Our target is Ribonuclease P protein component 1 from Candidatus Woesearchaeota archaeon, possibly one domain of it.

Target sequence: MITTHTLNVARHELIGLAASIVAATNPRLVGTTGIVVDETKHFVTIDTSRGRKRVPKRACTFRFGGVDIEGRDIEVAPEERIKLKVNHGRS

Starting binder, a small designed protein: SEDALAARYFKSRRDLLIYRINDAFNRIFSLLDMREAGRGDAAEIARELKYYRALRKSLRNEFRAVMAQ

In silico complex, binder last:
Amino acid sequence: MITTHTLNVARHELIGLAASIVAATNPRLVGTTGIVVDETKHFVTIDTSRGRKRVPKRACTFRFGGVDIEGRDIEVAPEERIKLKVNHGRS
Amino acid sequence: SEDALAARYFKSRRDLLIYRINDAFNRIFSLLDMREAGRGDAAEIARELKYYRALRKSLRNEFRAVMAQ
């Protein structure tokens, strides 16, 4: 991956990335760690050592490679997420 | 082919599919960036976008099947 893609994780392909949940409205989700194996508009599925967890984007803050992303900021269909151009006022 | 070459460097189908999904994404991202910048042939960009979007979708479906095992 080039440096620009790393800096703009919100537009990047999430499948295959190491991910963790660093904050969540459901505290049982915090610390969920694994590899992203699916993404939809509303959910991310993380393959963990304990199995797959399908977690709601809007309820979680994710860490991808040291970058924290609010799930509500990426609550967009994957195909549309890579098209995002506006990086202000879009939260 | 590029797929056969990539298969030589990966130990599992899971890792190969992750690589291919990300490669397809990178090509889509580059094409979108070119279109936004007004660079390249617009008709060719549209054709390649259609191809790589379909490829990425197919690879993601195959990956889901692999991970269902």
């Amino acid at each position: 991956m080039i440096t620009t893609h790393t800096l703009n994780v919100a537009r990047h392909e999430l499948i295959g990335l190491a991910a963790s949940i660093v904050a969540a409205t459901n505290p049982r989700l915090v610390g969920t760690t694994g590899i992203v194996v699916d993404e939809t508009k509303h959910f991310v599925t993380i393959d963990t050592s304990r199995g797959r967890k399908r977690v709601p984007k809007r309820a979680c803050t994710f860490r991808f490679g040291g970058v924290d992303i609010e799930g509500r900021d990426i609550e967009v269909a994957p195909e549309e997420r890579i098209k995002l151009k506006v990086n202000h006022g879009r939260s | 082919s590029e797929d056969a070459l990539a298969a030589r460097y990966f130990k599992s189908r899971r890792d190969l599919l992750i690589y291919r999904i990300n490669d397809a994404f990178n090509r889509i991202f580059s094409l979108l960036d070119m279109r936004e910048a007004g660079r390249g042939d617009a008709a060719e960009i549209a054709r390649e976008l259609k191809y790589y979007r379909a490829l990425r979708k197919s690879l993601r479906n195959e990956f889901r099947a692999v991970m269902a095992q």

Everything I describe, structures and outcomes alike, is a prediction model's view of the interface, not a laboratory measurement.

We begin with a single substitution in the binder's second helix, L32H. For L32H, the model expects binding to rise, and by a large margin, so the histidine is carried forward. In the starting design, Leu32 packs against the target's Ile82, and His32 still does. What changes is nearby: the binder's Phe29 now reaches Ile82 too, and its Asp33 forms a salt bridge with the target's Arg11. Two other contacts disappear, Glu36 with the target's Lys85 and Arg60 with its Glu13. The new neighbouring contacts may help, but they don't fully account for so large a gain.

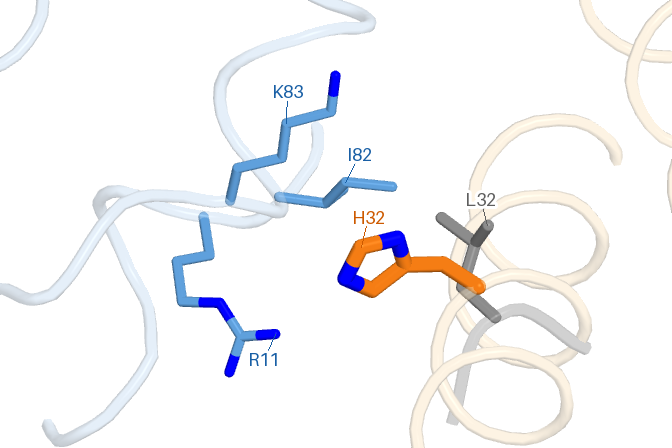
L32H in close-up, with the old side chain gray, the new one orange, and the target's Arg11, Ile82 and Lys83 blue. Each close-up shows one of several predicted models, with close polar atoms joined by dashes; a bond that most other predictions lack is treated as absent in the text.

With His32 in the parent, the next substitution is F25Y, also in helix 2. F25Y probably makes no difference to binding, as the model sees it, and the parent stays. Phe25 lies against the target's Arg11, His12, Glu13 and Ile82. Tyr25 keeps the first three, gives up Ile82, and gains a hydrogen bond from its side chain to the backbone of Arg11. A plausible reading is that the polar gain roughly offsets the lost greasy contact.

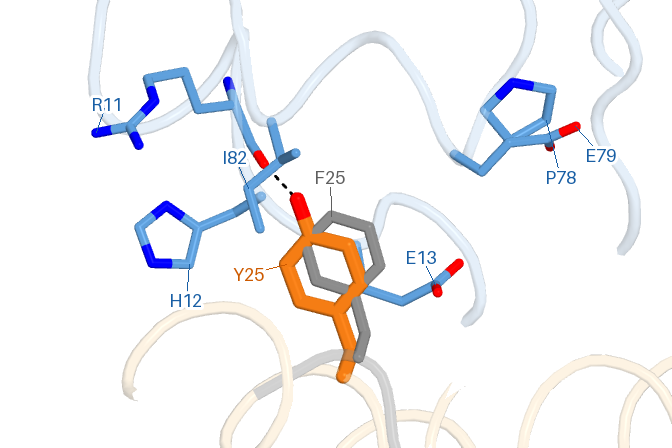
F25Y in close-up, beside the target's Arg11, His12, Glu13, Pro78, Glu79 and Ile82.

The same position now receives a smaller, non-aromatic side chain: F25L. The predicted log entry for F25L against the parent reads "much worse", and Phe25 stays. The parent's phenylalanine touches Arg11, His12, Glu13 and Ile82 on the target; with leucine, the model can't settle on a trustworthy arrangement, so there are no new contacts to interpret. Since tyrosine is tolerated here, the likely loss is the aromatic ring, which leucine can't replace.

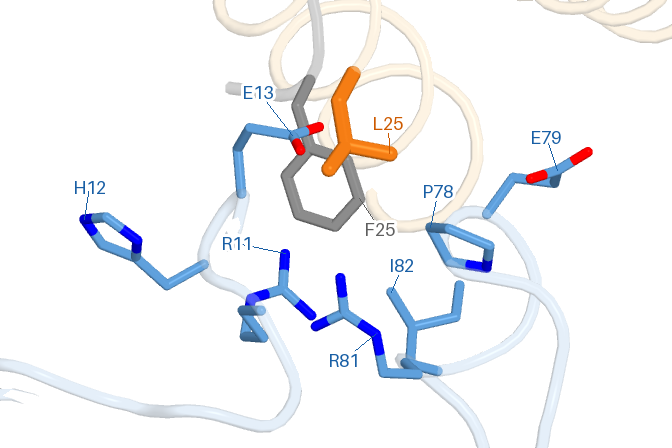
F25L in close-up, with the target's Arg11, His12, Glu13, Pro78, Glu79, Arg81 and Ile82.

We move to the third helix for M67G. For M67G, the model expects binding to fall a long way, and the parent is kept. Met67 packs its side chain against the target's Val37, while its backbone hydrogen-bonds to the target's Arg52. Gly67 has only a faint contact with Arg52. Elsewhere, the binder's Arg60 picks up a salt bridge with the target's Asp38, but that doesn't rescue the prediction. Glycine has no side chain to cover Val37, which probably hurts.

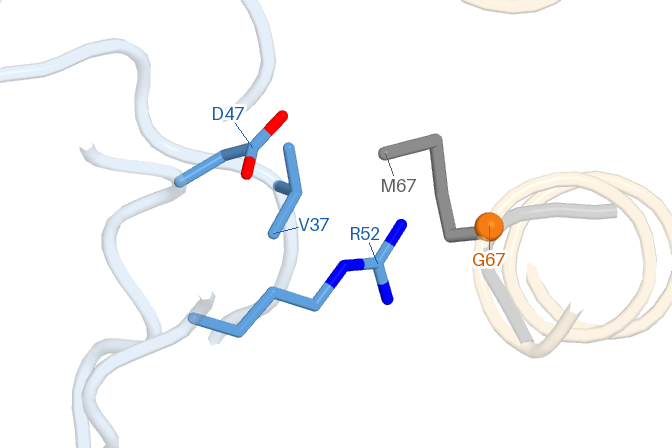
M67G in close-up, near the target's Val37, Asp47 and Arg52.

Two helix 2 substitutions come together in this step, R14E and F25E. The pair probably impairs binding, and the predicted loss is large, so neither is kept. Arg14 has only slight contact with the target's Ile35, Val37 and Asp47, whereas Phe25 lies firmly on Arg11, His12, Glu13 and Ile82. The double variant has no reliable predicted placement. Each glutamate puts negative charge near a target acid, Asp47 for one and Glu13 for the other, so repulsion is a reasonable guess. The step can't divide the blame.

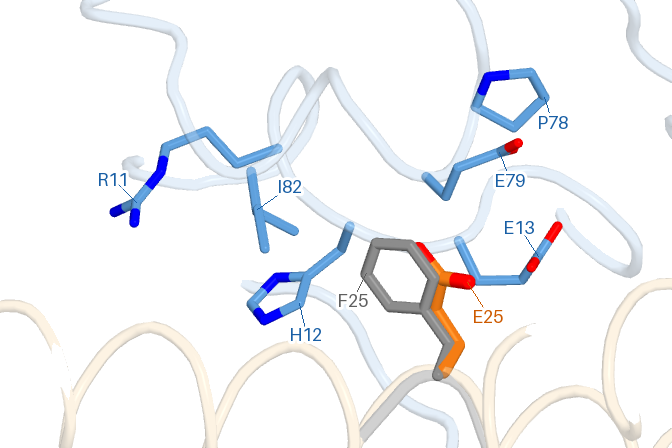
F25E laid onto the earlier design's pose, with the target's Arg11, His12, Glu13, Pro78, Glu79 and Ile82.

Next is N22V, still in helix 2. Set against the parent, N22V is logged as worse in the model's estimate, and the asparagine remains. Asn22 packs on the target's Glu13, and its side chain hydrogen-bonds to the backbone of the target's Ile15. Val22 merely grazes His12, Glu13 and Ile15. Valine's side chain is nonpolar and can't make that hydrogen bond, which probably explains the drop.

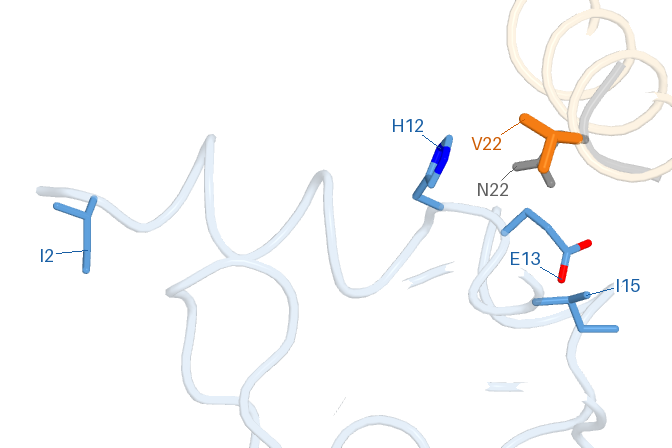
N22V in close-up, with the target's Ile2, His12, Glu13 and Ile15.

Helix 3 now takes a pair, R56Y and K57R. For R56Y with K57R, the model expects binding to rise, a plain gain, and both join the parent. Arg56 makes a salt bridge with the target's Glu13. Tyr56 swaps it for a hydrogen bond to Glu13 and packs against both Glu13 and Glu79. Position 57 goes from no steady contact to a light touch on Glu79. The binder's Ile28 also meets Ile82, and its Arg60 pairs with Asp38. Tyrosine can combine ring packing with a polar contact, which may help, though the two substitutions aren't separated.

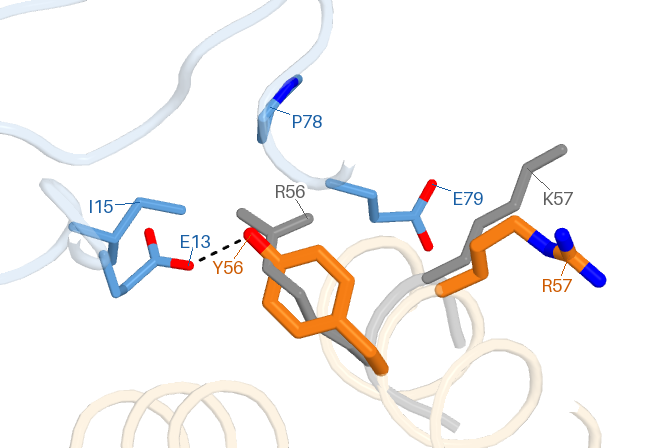
R56Y and K57R in close-up, around the target's Glu13, Ile15, Pro78 and Glu79.

From this new parent, helix 3 is altered at two places, F63Y and M67I. Together they probably impair binding, severely by the model's estimate, and the parent is unchanged. Phe63 packs on the target's Ile15 and Val37; Met67 packs on Val37 and Arg52. With both replaced, the model finds no dependable pose. Tyrosine would bring a polar hydroxyl to a greasy patch, a possible problem, but the isoleucine could equally be responsible.

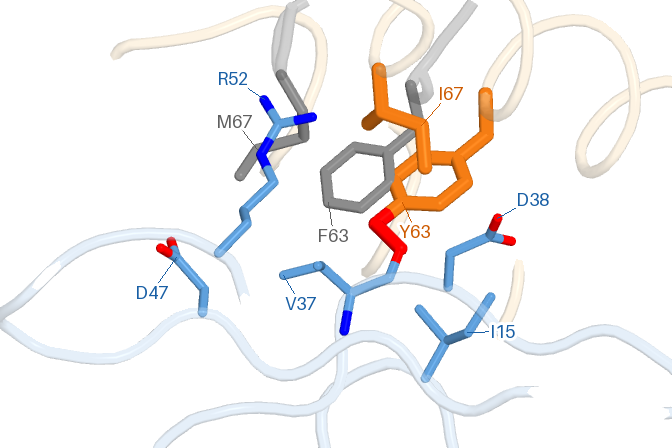
M67I and F63Y in close-up, with the target's Ile15, Val37, Asp38, Asp47 and Arg52.

Back at position 22 in helix 2, the substitution is N22D. The predicted log entry, N22D against the parent, is "much worse", so Asn22 stays. The parent's asparagine packs on the target's Glu13 and hydrogen-bonds through its side chain to the backbone of Ile15. Asp22 loses that bond and keeps only a weak contact with Glu13. Aspartate is similar in size but negatively charged, so it probably repels Glu13.

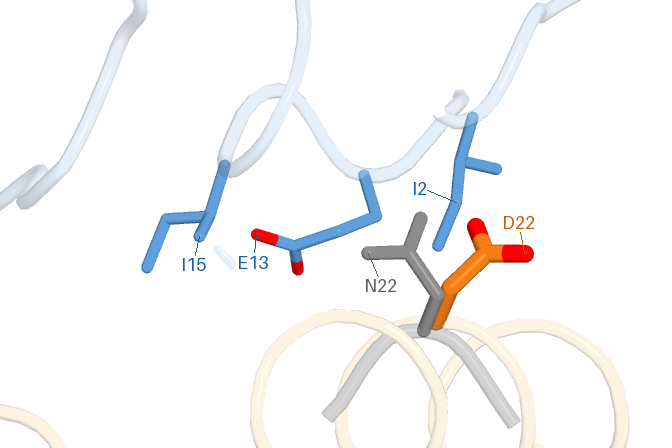
N22D in close-up, with the target's Ile2, Glu13 and Ile15.

One turn of thought away, at the neighbouring position, comes I21L. For I21L, the model expects binding to fall sharply, and the isoleucine is retained. Ile21 packs on the target's Glu13; Leu21 packs on the target's Ile15 instead. Both side chains are nonpolar and equal in size, differing only in where they branch. The shape may matter, but this shift in contacts doesn't explain so large a loss.

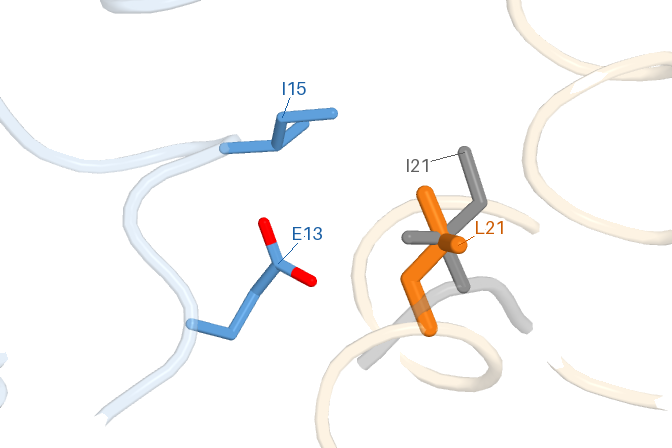
I21L in close-up, with the target's Glu13 and Ile15.

Helix 3 is revisited with Y56F and R57E. This pair probably impairs binding, again by a large predicted margin, and the parent holds its place. Tyr56 hydrogen-bonds to the target's Glu13 and packs on Glu13 and Glu79, while Arg57 lightly touches Glu79. The variant yields no pose the model trusts. Phenylalanine lacks the hydroxyl needed for the hydrogen bond, and Glu57 sets a negative charge near Glu79. Either could contribute; the step doesn't say which.

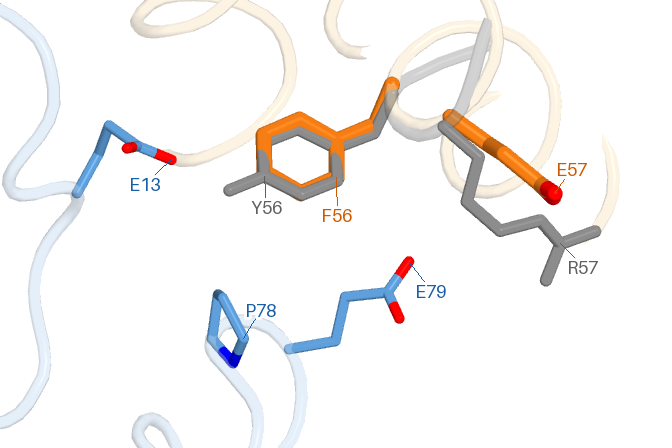
Y56F and R57E laid onto the earlier design's pose, with the target's Glu13, Pro78 and Glu79.

In helix 2, a large aromatic gives way to a smaller side chain: F29L. Compared with the parent, F29L is logged as better, a plain predicted gain, and Leu29 is carried forward. Phe29 packs on the target's Arg11, His12 and Ile82; Leu29 keeps Arg11 and Ile82 but drops His12. Packing between the binder's Ile28 and Ile82, and between its Arg64 and Asp38, is lost as well. Fewer contacts don't explain an improvement. Relief of crowding by the smaller side chain is possible, but it is only a guess.

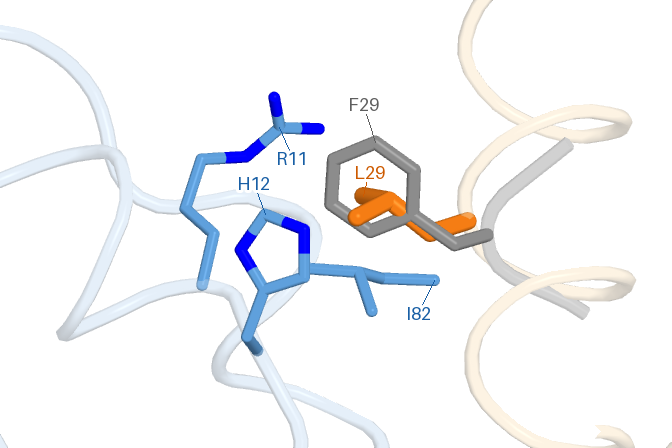
F29L in close-up, with the target's Arg11, His12 and Ile82.

With Leu29 in the parent, we turn to I18F, near the start of the helix 2 contacts. For I18F, the model expects binding to fall by a wide margin, and Ile18 remains. Ile18 packs on the target's Ile15 and Gly16, and so does Phe18. The listed contacts therefore don't explain the result. Phenylalanine is bulkier, so crowding is one possible reason.

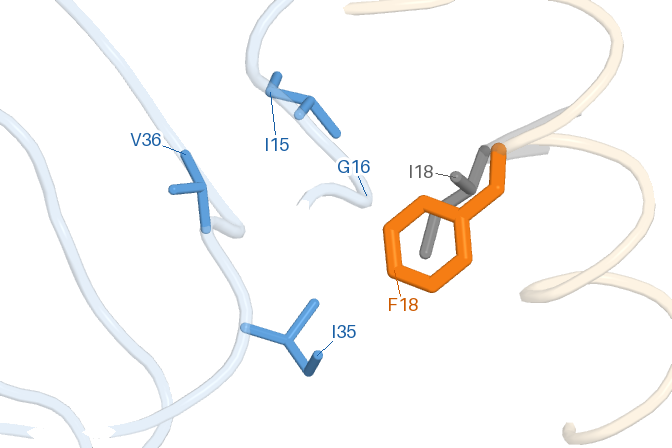
I18F in close-up, with the target's Ile15, Gly16, Ile35 and Val36.

Position 67 in helix 3 now gets a bulky side chain, M67W. M67W probably impairs binding, a plain predicted loss, and the methionine stays. Met67 packs on the target's Val37 and Arg52, with a backbone hydrogen bond to Arg52. Trp67 keeps that bond and the Arg52 packing but loses Val37. As with glycine here, the missing cover over Val37 is a likely cause.

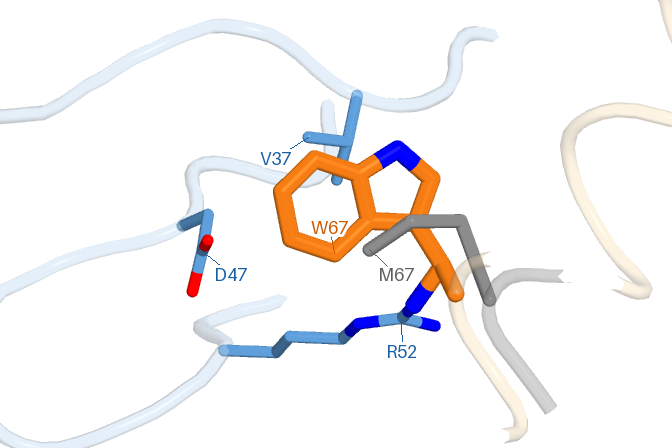
M67W in close-up, with the target's Val37, Asp47 and Arg52.

This step joins the two helices, with L29M in helix 2 and F63V in helix 3. The predicted log entry for the pair against the parent is "much worse", and neither is adopted. Met29 keeps Leu29's packing on the target's Arg11 and Ile82. Phe63 packs on Ile15 and Val37, but Val63 only brushes Val37. Valine may be too small to fill that space, though the pairing leaves the cause unproven.

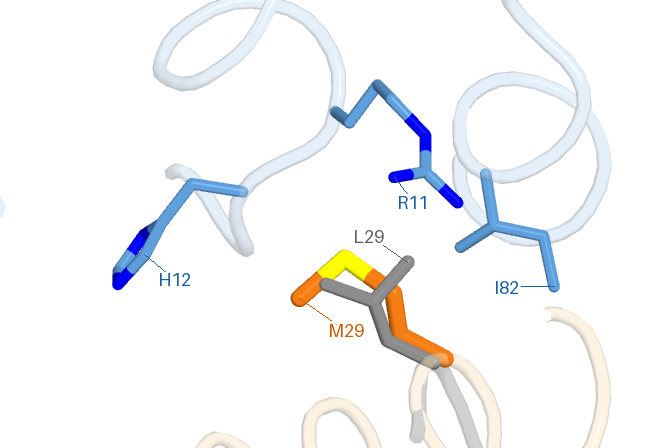
L29M in close-up, with the target's Arg11, His12 and Ile82.

Another cross-helix pair follows, L29F and Y56R. For L29F with Y56R, the model expects binding to fall, a plain loss, so the parent keeps Leu29 and Tyr56. Phe29 packs on the same target residues as leucine, Arg11 and Ile82. Arg56 makes a salt bridge with the target's Glu13, but gives up tyrosine's hydrogen bond to it and the packing on Glu13 and Glu79. Losing the aromatic packing may matter, but the two changes aren't separated.

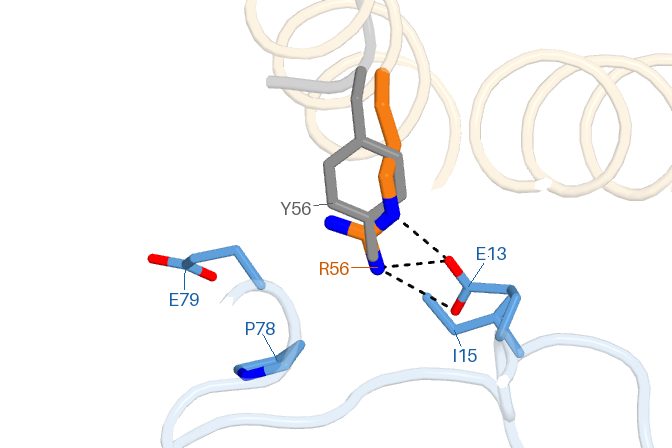
Y56R in close-up, with the target's Glu13, Ile15, Pro78 and Glu79.

In the middle of helix 3, the substitution is R60F. R60F probably impairs binding, with a large predicted loss, and Arg60 stays. This arginine packs on the target's Ile15, forms a salt bridge with Asp38, and hydrogen-bonds through its side chain to the backbone of Glu39. Phe60 packs on Glu13 and Ile15, in a predicted complex where the binder sits differently. Phenylalanine has no charge to pair with Asp38, which probably contributes.

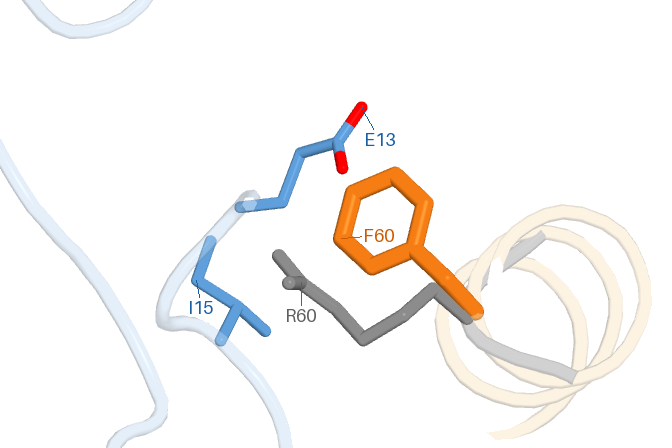
R60F, with the old binder laid onto the new pose and the target's Glu13 and Ile15 shown.

That leaves the current parent as the best design overall. It carries L32H, R56Y, K57R and F29L, and the model predicts far better binding than for the starting design, with a confident interface.

Final binder: SEDALAARYFKSRRDLLIYRINDAFNRILSLHDMREAGRGDAAEIARELKYYRALYRSLRNEFRAVMAQ

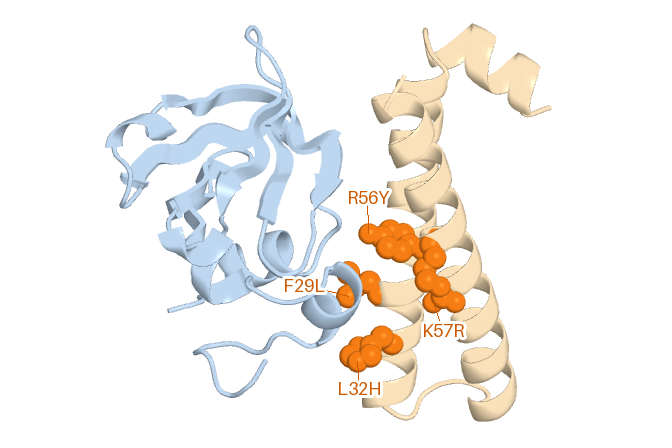
The whole final complex, with the target pale blue, the binder pale orange, and side chains that differ from the start as orange spheres.

So what does this target want from a binder? The predictions favor two helices with distinct jobs. On helix 2, keep isoleucine at 18 and 21, beside the target's Ile15, Gly16 and Glu13; even similar or larger greasy replacements are predicted to cost a lot. Asn22 should stay polar but uncharged, serving Glu13 and the backbone of Ile15. Position 25 favors an aromatic, phenylalanine or tyrosine, over Arg11, His12 and Glu13. Leucine is favored at 29 and histidine at 32, both near Ile82, though the contacts explain neither gain well.

On helix 3, Arg60 answers Asp38 and the backbone of Glu39, and Met67 covers Val37 where glycine and tryptophan don't. Tyrosine at 56 looks favorable beside Glu13 and Glu79, and phenylalanine at 63 suits Ile15 and Val37, but both lessons rest on paired substitutions. Above all, the predictions advise against adding negative charge near the target's Glu13. Asp22 shows this most directly; the glutamates at 14, 25 and 57 point the same way, but only in combination.